The target is a NifU family FeS assembly protein of the SUF system, from the Terrabacteria group, possibly just one domain of it: MDSNIKREIILENYQNPQNKGLLNDDSYMKVNMNNESCIDEVNLEVKIEGDIIKDIRFDGEACAICTSSASIMTTTLIGKTTKEAENILQNFLNMLDEKPYDENILEEAVVYDDIYKNPNRKKCALLSWWGIEKILNQIKETSK

The starting design is an 80-residue minibinder: GVKKVAEEGLERMGGATAKWALLYYKLLARRLRRMAKEDPRISAEEVEKLLRELEEIIRSAKSPEEMAERLRKRIEEVEQ

The predicted pose of the binder on its target:
Amino acid sequence: MDSNIKREIILENYQNPQNKGLLNDDSYMKVNMNNESCIDEVNLEVKIEGDIIKDIRFDGEACAICTSSASIMTTTLIGKTTKEAENILQNFLNMLDEKPYDENILEEAVVYDDIYKNPNRKKCALLSWWGIEKILNQIKETSK
Amino acid sequence: GVKKVAEEGLERMGGATAKWALLYYKLLARRLRRMAKEDPRISAEEVEKLLRELEEIIRSAKSPEEMAERLRKRIEEVEQ
Repeated sequence: MDSNIKREIILENYQNPQNKGLLNDDSYMKVNMNNESCIDEVNLEVKIEGDIIKDIRFDGEACAICTSSASIMTTTLIGKTTKEAENILQNFLNMLDEKPYDENILEEAVVYDDIYKNPNRKKCALLSWWGIEKILNQIKETSK
Repeated sequence: GVKKVAEEGLERMGGATAKWALLYYKLLARRLRRMAKEDPRISAEEVEKLLRELEEIIRSAKSPEEMAERLRKRIEEVEQ
């Protein structure tokens, strides 16, 4: 039952990805992420004003898992504070590492809760989230 | 139409917990809103009303069986 819903959510986010398309705006922080295991590339652009994530855009050549995960990541994190985003990110990482996590703050991202069983697909699901992790770490480094 | 898409959504949600039904509701909402944007014969106002009522059923139902029955009854009222 739940696996059918997961597949439909993943497929929708692959076929009609949210926030796909870079804006080429200098006010955005930018990162490029590559995954040799599945030959995925994800480019992220993140606009942060104060401590609020105002916008996340992505593009690149990627498989269904990577594309859908990026789409879901954008809709999960837009509007959050950077501290809230760090917490959500940690719970996503915990889920994929088989550690305790809060499924409620993950919202749609919970569809990947059993992907750890396939290590290559797990990396596809993580690629965009590793990209946002880099951006959040950069913010933390400049605030030290 | 709207009714057929909603009925297919109900079949997918069969036996679902409220949590999973709410996640699928978000998928259904995107699909129905997209339909209303692309087809002027579909009222965006009527889609939003339907979506509010479906969400309320999912959040308020006390069992998967009650949820499914209330969703079915509401979707039966949709005009095609």

The site joins two mostly helical stretches of the target, one from M1 to Q18 and the other from E103 to V111. It mixes acidic residues (D2, E8, E12, E103, E107, E108) with hydrophobic ones (I5, I9, V110), and the binder faces it mainly with its second helix. All structures and binding outcomes here are computed predictions, not measurements.

Binder A16 sits in a loop and rests against target M1. In what direction, if any, would A16M move binding to the target?

Predicted binding stays about where it is. The methionine reaches target I5 instead of M1, while binder W20 gives up target D2 and I5 and picks up M1. The gains and losses may simply cancel, and the starting design remains the best design so far.

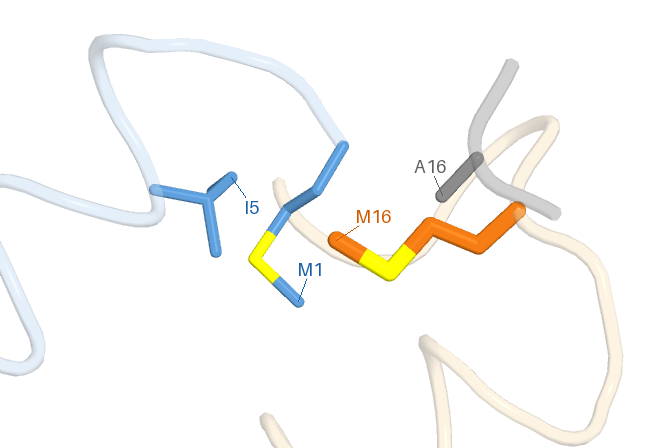
A16M beside target M1 and I5, with the old side chain in gray, the new one in orange and target residues in blue. Here and below, any dashes link polar atoms that lie close in one sampled model; the text follows the consensus of the predictions, so the two can differ.

Binder L27, on the second helix, lies against target E8 and E12. For binding to the target, is the L27Y design an upgrade or a downgrade?

A predicted downgrade. The tyrosine touches target I9 and E12, but binder R31 loses its salt bridge to target E8, and binder W20 loses hold of target D2. The ring may be too bulky to fit without disturbing other contacts, and the change is dropped.

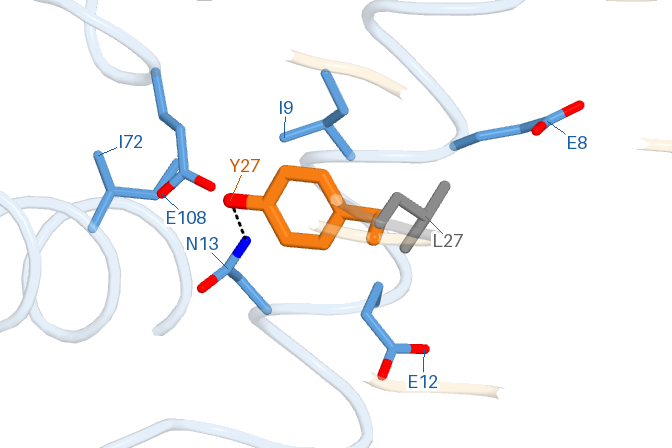
L27Y among target residues including E8, I9, E12 and N13.

Binder R12, on the first helix, leans on target E8 and forms a salt bridge with it. Is there any binding benefit from R12Y?

Yes, a predicted benefit. The tyrosine hydrogen-bonds to target E8 and packs against N4, I5 and E8, while binder L27 and R34 gain contact with target I9 and N16, respectively. The ring probably covers more of the target helix while its hydroxyl preserves a polar link to the glutamate. R12Y is carried forward in the best design so far.

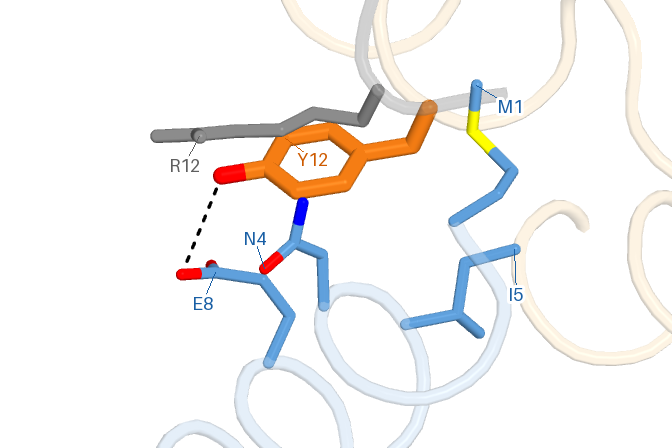
R12Y with target M1, N4, I5 and E8.

On the second helix, binder R30 touches target Q18 and pairs its charge with target E108. Which way, if any, would R30A move binding?

Sharply downward, by prediction. The alanine touches only target E12, and binder Y12, Y24 and L27 each lose some packing. A methyl group has neither the reach nor the charge to link the two stretches of the site, which likely accounts for the drop. The binder keeps R30.

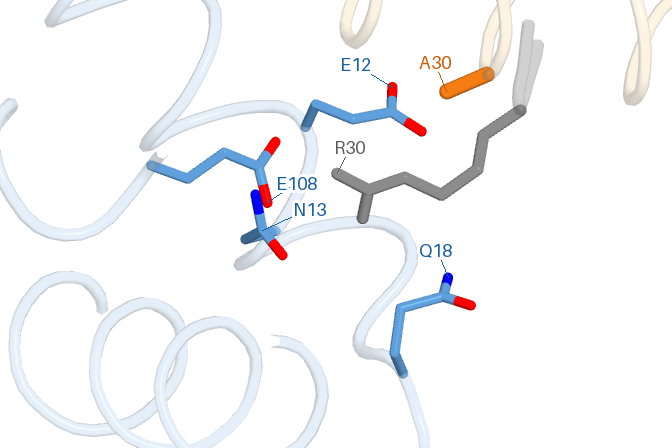
R30A with target E12, N13, Q18 and E108.

Binder E11, on the first helix, only grazes target M1. Is the E11V design an upgrade or a downgrade?

Neither; it is predicted to be a sideways move. The valine makes no lasting contact with the target, so this position seems to lie too far toward the edge of the interface to matter much. The change is not kept.

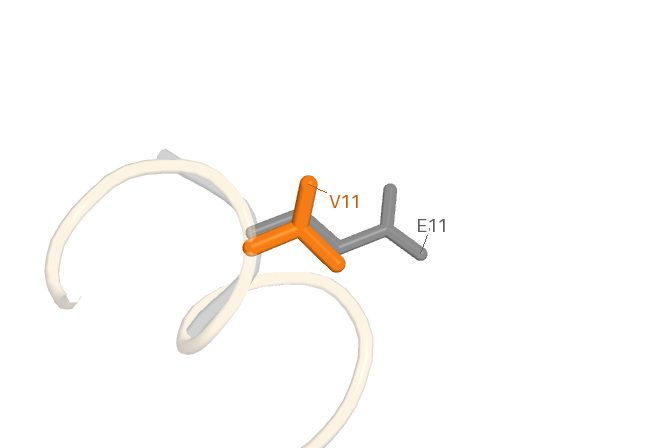
E11V, with no target residue near enough to be drawn.

Binder W20, on the second helix, hydrogen-bonds to target D2 and nestles against D2, I5, K6 and V110. Does W20R bring any binding benefit?

None. It is a severe liability in the prediction. The arginine touches only target M1, and binder Y24 slips off target E8. Although a positive charge might seem suited to an acidic site, this spot appears to need the broad indole ring, which packs and donates a hydrogen bond at once. The tryptophan stays.

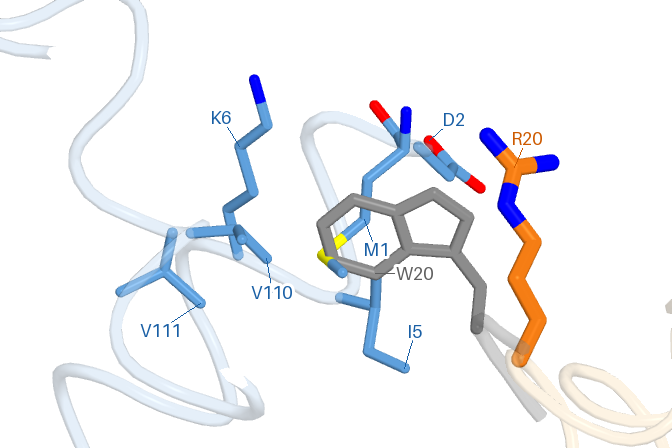
W20R amid target M1, D2, I5, K6, V110 and V111.

One helical turn along, binder Y24 lies against target I5 and E8. In what direction, if any, would Y24H move binding?

Predicted binding falls a long way. The histidine retains target I5 but not E8, and binder Y12 loses both its packing against target N4 and I5 and its hydrogen bond to E8. Contacts gained elsewhere on the second helix do not compensate. The two tyrosines may support each other in a way the smaller ring cannot, and the binder keeps Y24.

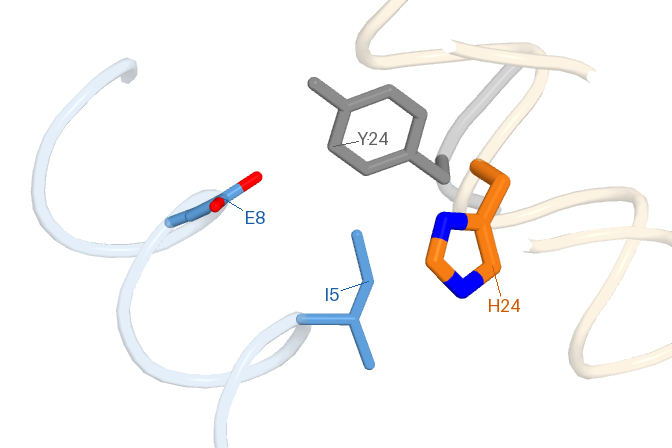
Y24H next to target I5 and E8.

Binder K19, early in the second helix, forms a salt bridge with target E103. For binding, is the K19F design an upgrade or a downgrade?

A predicted upgrade. The salt bridge goes, but the phenylalanine packs against target E103 and V110. An exposed ion pair often contributes little because water competes for both charges, so covering the hydrophobic valine is plausibly the better bargain. K19F joins R12Y in the best design so far.

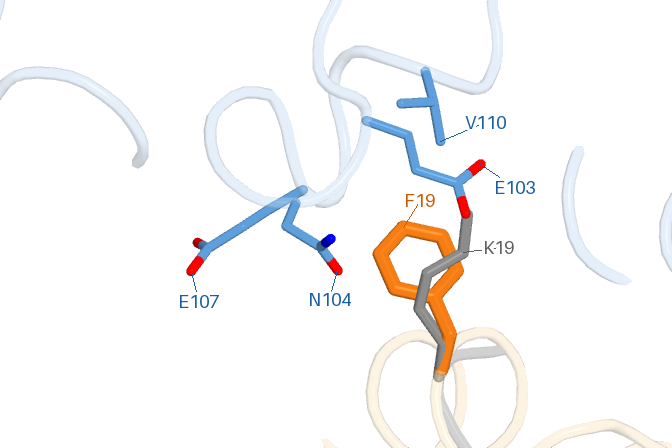
K19F with target E103, N104, E107 and V110.

In this design, binder R30 hydrogen-bonds to target N13 and rests on Q18. Is anything gained in binding from R30K?

No, it is a predicted liability. The lysine only brushes target N13, Q18 and E108, and binder R34 loses contact with target N16. Positive charge alone seems insufficient here; arginine's longer reach and flat, hydrogen-bonding guanidinium group probably matter too. The arginine is retained.

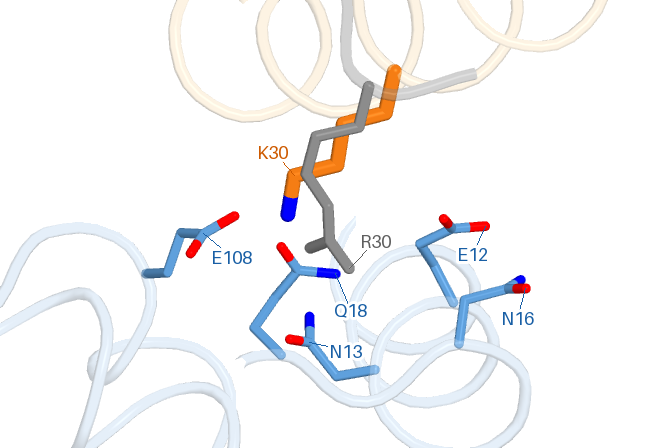
R30K with target E12, N13, N16, Q18 and E108.

Binder L27 now touches target E8, I9 and E12. Which way, if any, would L27V move binding?

Upward, in the prediction. The valine keeps target I9 and E12, and binder K26 gains packing against target E108, although binder R31 loses its salt bridges to target E8 and E12. Taken with the tyrosine result, this suggests that a compact side chain lets the helix settle better. L27V is carried forward with R12Y and K19F in the best design so far.

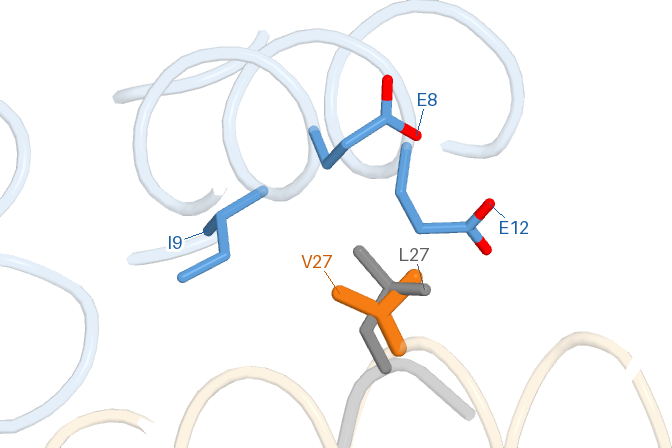
L27V beside target E8, I9 and E12.

Binder F19 lies against target E103 and V110. Would the F19R design be an upgrade or a downgrade?

A downgrade, as modelled. The arginine packs against target E103, forms a salt bridge with it, and hydrogen-bonds to its backbone and to target N104. Binder R31 also regains its salt bridges. Contact with target V110 is lost, however, and these polar links apparently do not replace it. The phenylalanine stays.

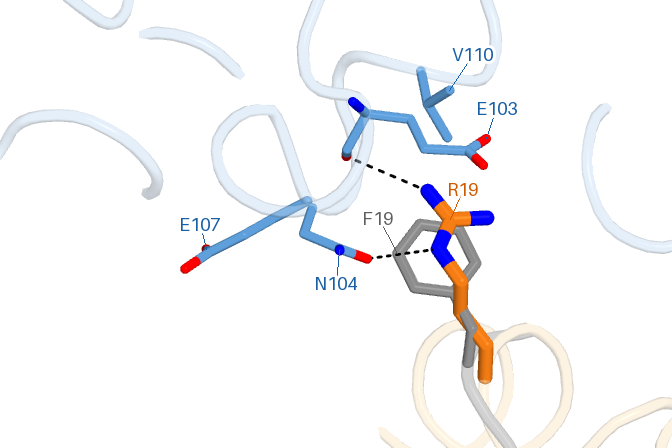
F19R with target E103, N104, E107 and V110.

Binder L23, on the second helix, is tucked against target E107 and E108. Is there any binding benefit from L23E?

None; predicted binding is far worse. The binder cannot be placed on the target with confidence, so no new contacts can be described. A reasonable inference is that a carboxylate beside two target glutamates is repelled, besides giving up the leucine's nonpolar packing. The change is discarded.

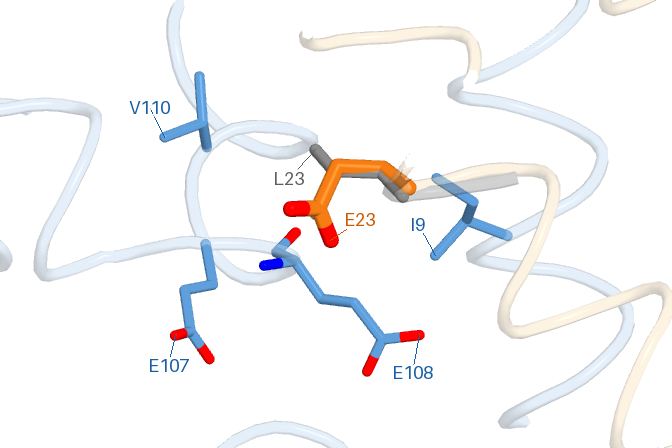
L23E with target I9, E107, E108 and V110.

Binder K26, also on the second helix, forms a salt bridge with target E107 and leans on E108. In what direction, if any, would K26Y move binding?

Downward, by prediction. The tyrosine finds no stable partner on the target, though binder R31 recovers its salt bridges to target E8 and E12. A flexible, positive side chain probably suits this acidic patch better than a neutral ring does. The lysine is kept.

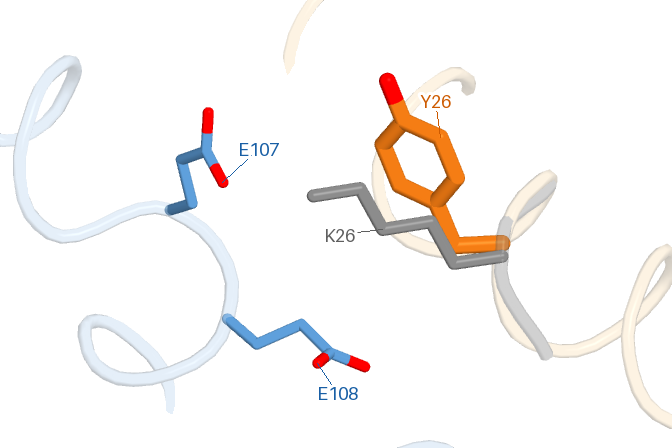
K26Y near target E107 and E108.

F19S puts a small polar side chain in place of the binder ring that covers target E103 and V110. Is that design an upgrade or a downgrade?

A predicted downgrade. The serine makes no consistent contact with the target, presumably because it is too short to span the gap. The salt bridges of binder R31 return without making up the difference, and the best design so far is unchanged.

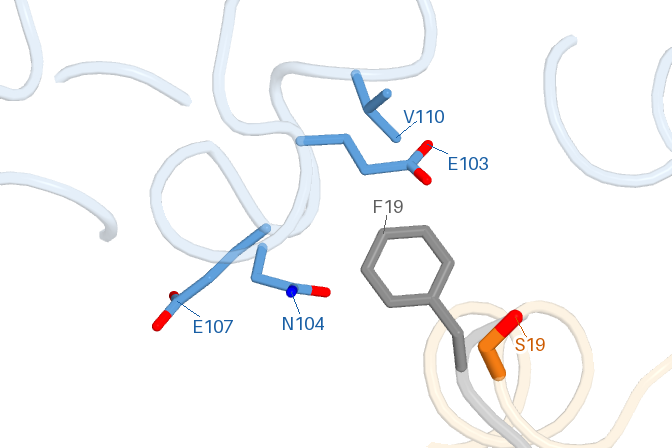
F19S with target E103, N104, E107 and V110.

F19H offers a different aromatic ring where the binder's phenylalanine meets target E103 and V110. Does it bring any binding benefit?

No, it comes at a predicted cost. The histidine merely skims target N104, while binder R31 again pairs with target E8 and E12. Being aromatic seems not to be enough, as the smaller, more polar ring does not reproduce the packing on target V110. The change is set aside.

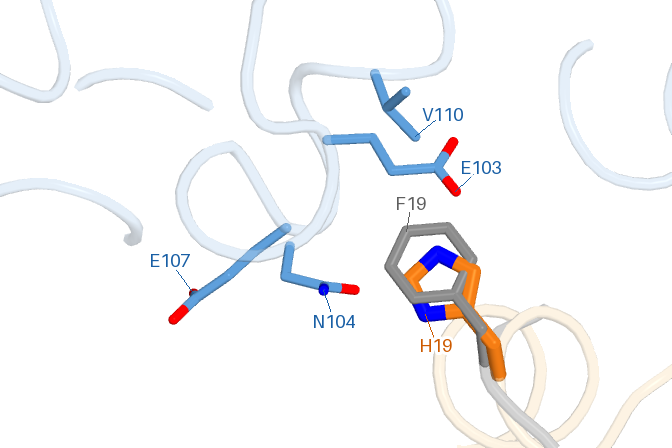
F19H with target E103, N104, E107 and V110.

Binder W20 still hydrogen-bonds to target D2 and sits against D2, I5, K6 and V110. Which way, if any, would W20H move binding?

Predicted binding goes down. Like arginine, histidine touches only target M1. Binder Y24 also loses target I5, although binder F19, L23 and R31 pick up contacts. A single small ring probably cannot stretch across both parts of the site as the indole does, and the binder keeps W20.

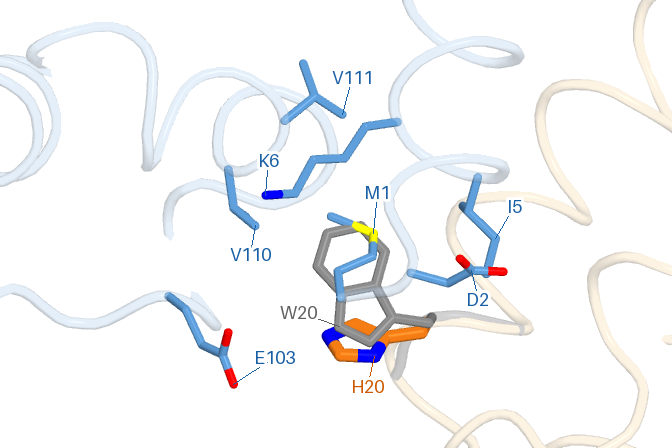
W20H among target residues including M1, D2, I5, K6 and V110.

L23F enlarges the binder leucine that rests on target E107 and E108 while keeping it hydrophobic. Is this design an upgrade or a downgrade?

A large predicted downgrade. The phenylalanine touches the same glutamates, but the salt bridges from binder K26 to target E107 and from binder R30 to target E108 disappear, and binder Y12 loses target I5. Gains at binder W20 and R31 do not offset this. The rigid ring may crowd the glutamates away from their partners. The leucine stays.

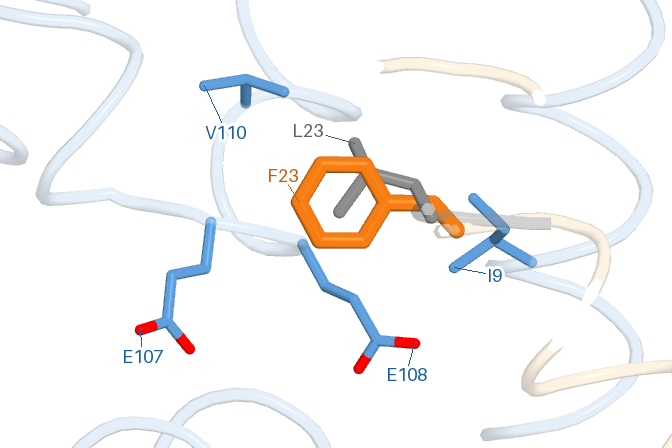
L23F with target I9, E107, E108 and V110.

F19E places an acid where the binder's phenylalanine contacts target E103 and V110. Is there any binding benefit?

None. It is a predicted liability. The new glutamate sits close to the like charge of target E103, and the ring's packing is gone, though binder R31 regains its salt bridges. Repulsion may contribute, but the loss shared by every replacement for this phenylalanine is contact with target V110. The change is not kept.

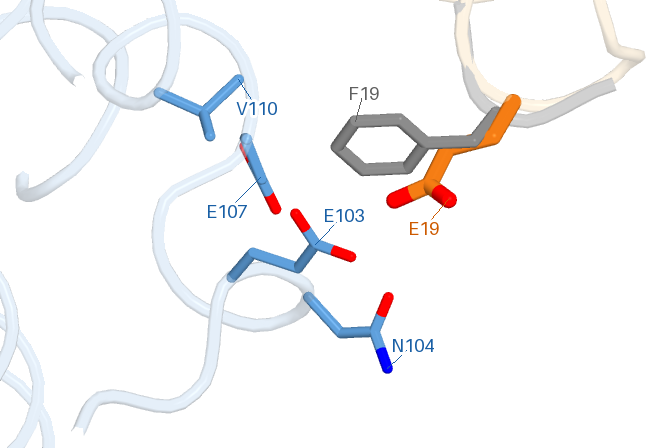
F19E with target E103, N104, E107 and V110.

The best design overall carries R12Y, K19F and L27V, has a confidently modelled interface, and is predicted to bind far better than the start: GVKKVAEEGLEYMGGATAFWALLYYKVLARRLRRMAKEDPRISAEEVEKLLRELEEIIRSAKSPEEMAERLRKRIEEVEQ

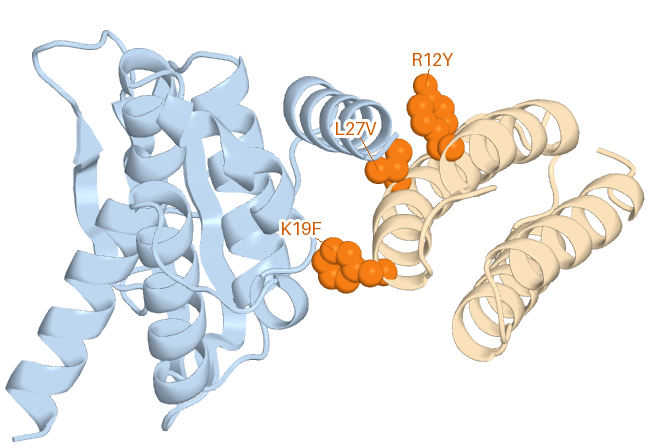
The whole final complex, with the target in pale blue, the binder in pale orange and the side chains changed by R12Y, K19F and L27V as orange spheres.

The predictions favor a binder that covers the hydrophobic residues of this acidic site with well-fitted side chains. Binder W20 spans target D2, I5, K6 and V110, with a nonpolar ring at binder position 19 adding to the cover on that valine. Tyrosines at binder positions 12 and 24 share target I5 and E8. Leucine suits binder position 23, against target E107 and E108, and a compact valine suits position 27, against target I9 and E12.

Positive charge is favored in particular places: lysine at binder position 26 for target E107, and arginine at position 30 for target N13, Q18 and E108. Binder R34 also pairs with target E12, though no design tests it. The salt bridges of binder R31 appear dispensable, and the changes tried at binder positions 11 and 16 make little difference.

On the binder, the predictions argue against bulky rings at 23, 26 and 27, acids at 19 and 23, shorter side chains at 30, and small or charged replacements for the rings at 19 and 20, as well as histidine at 24.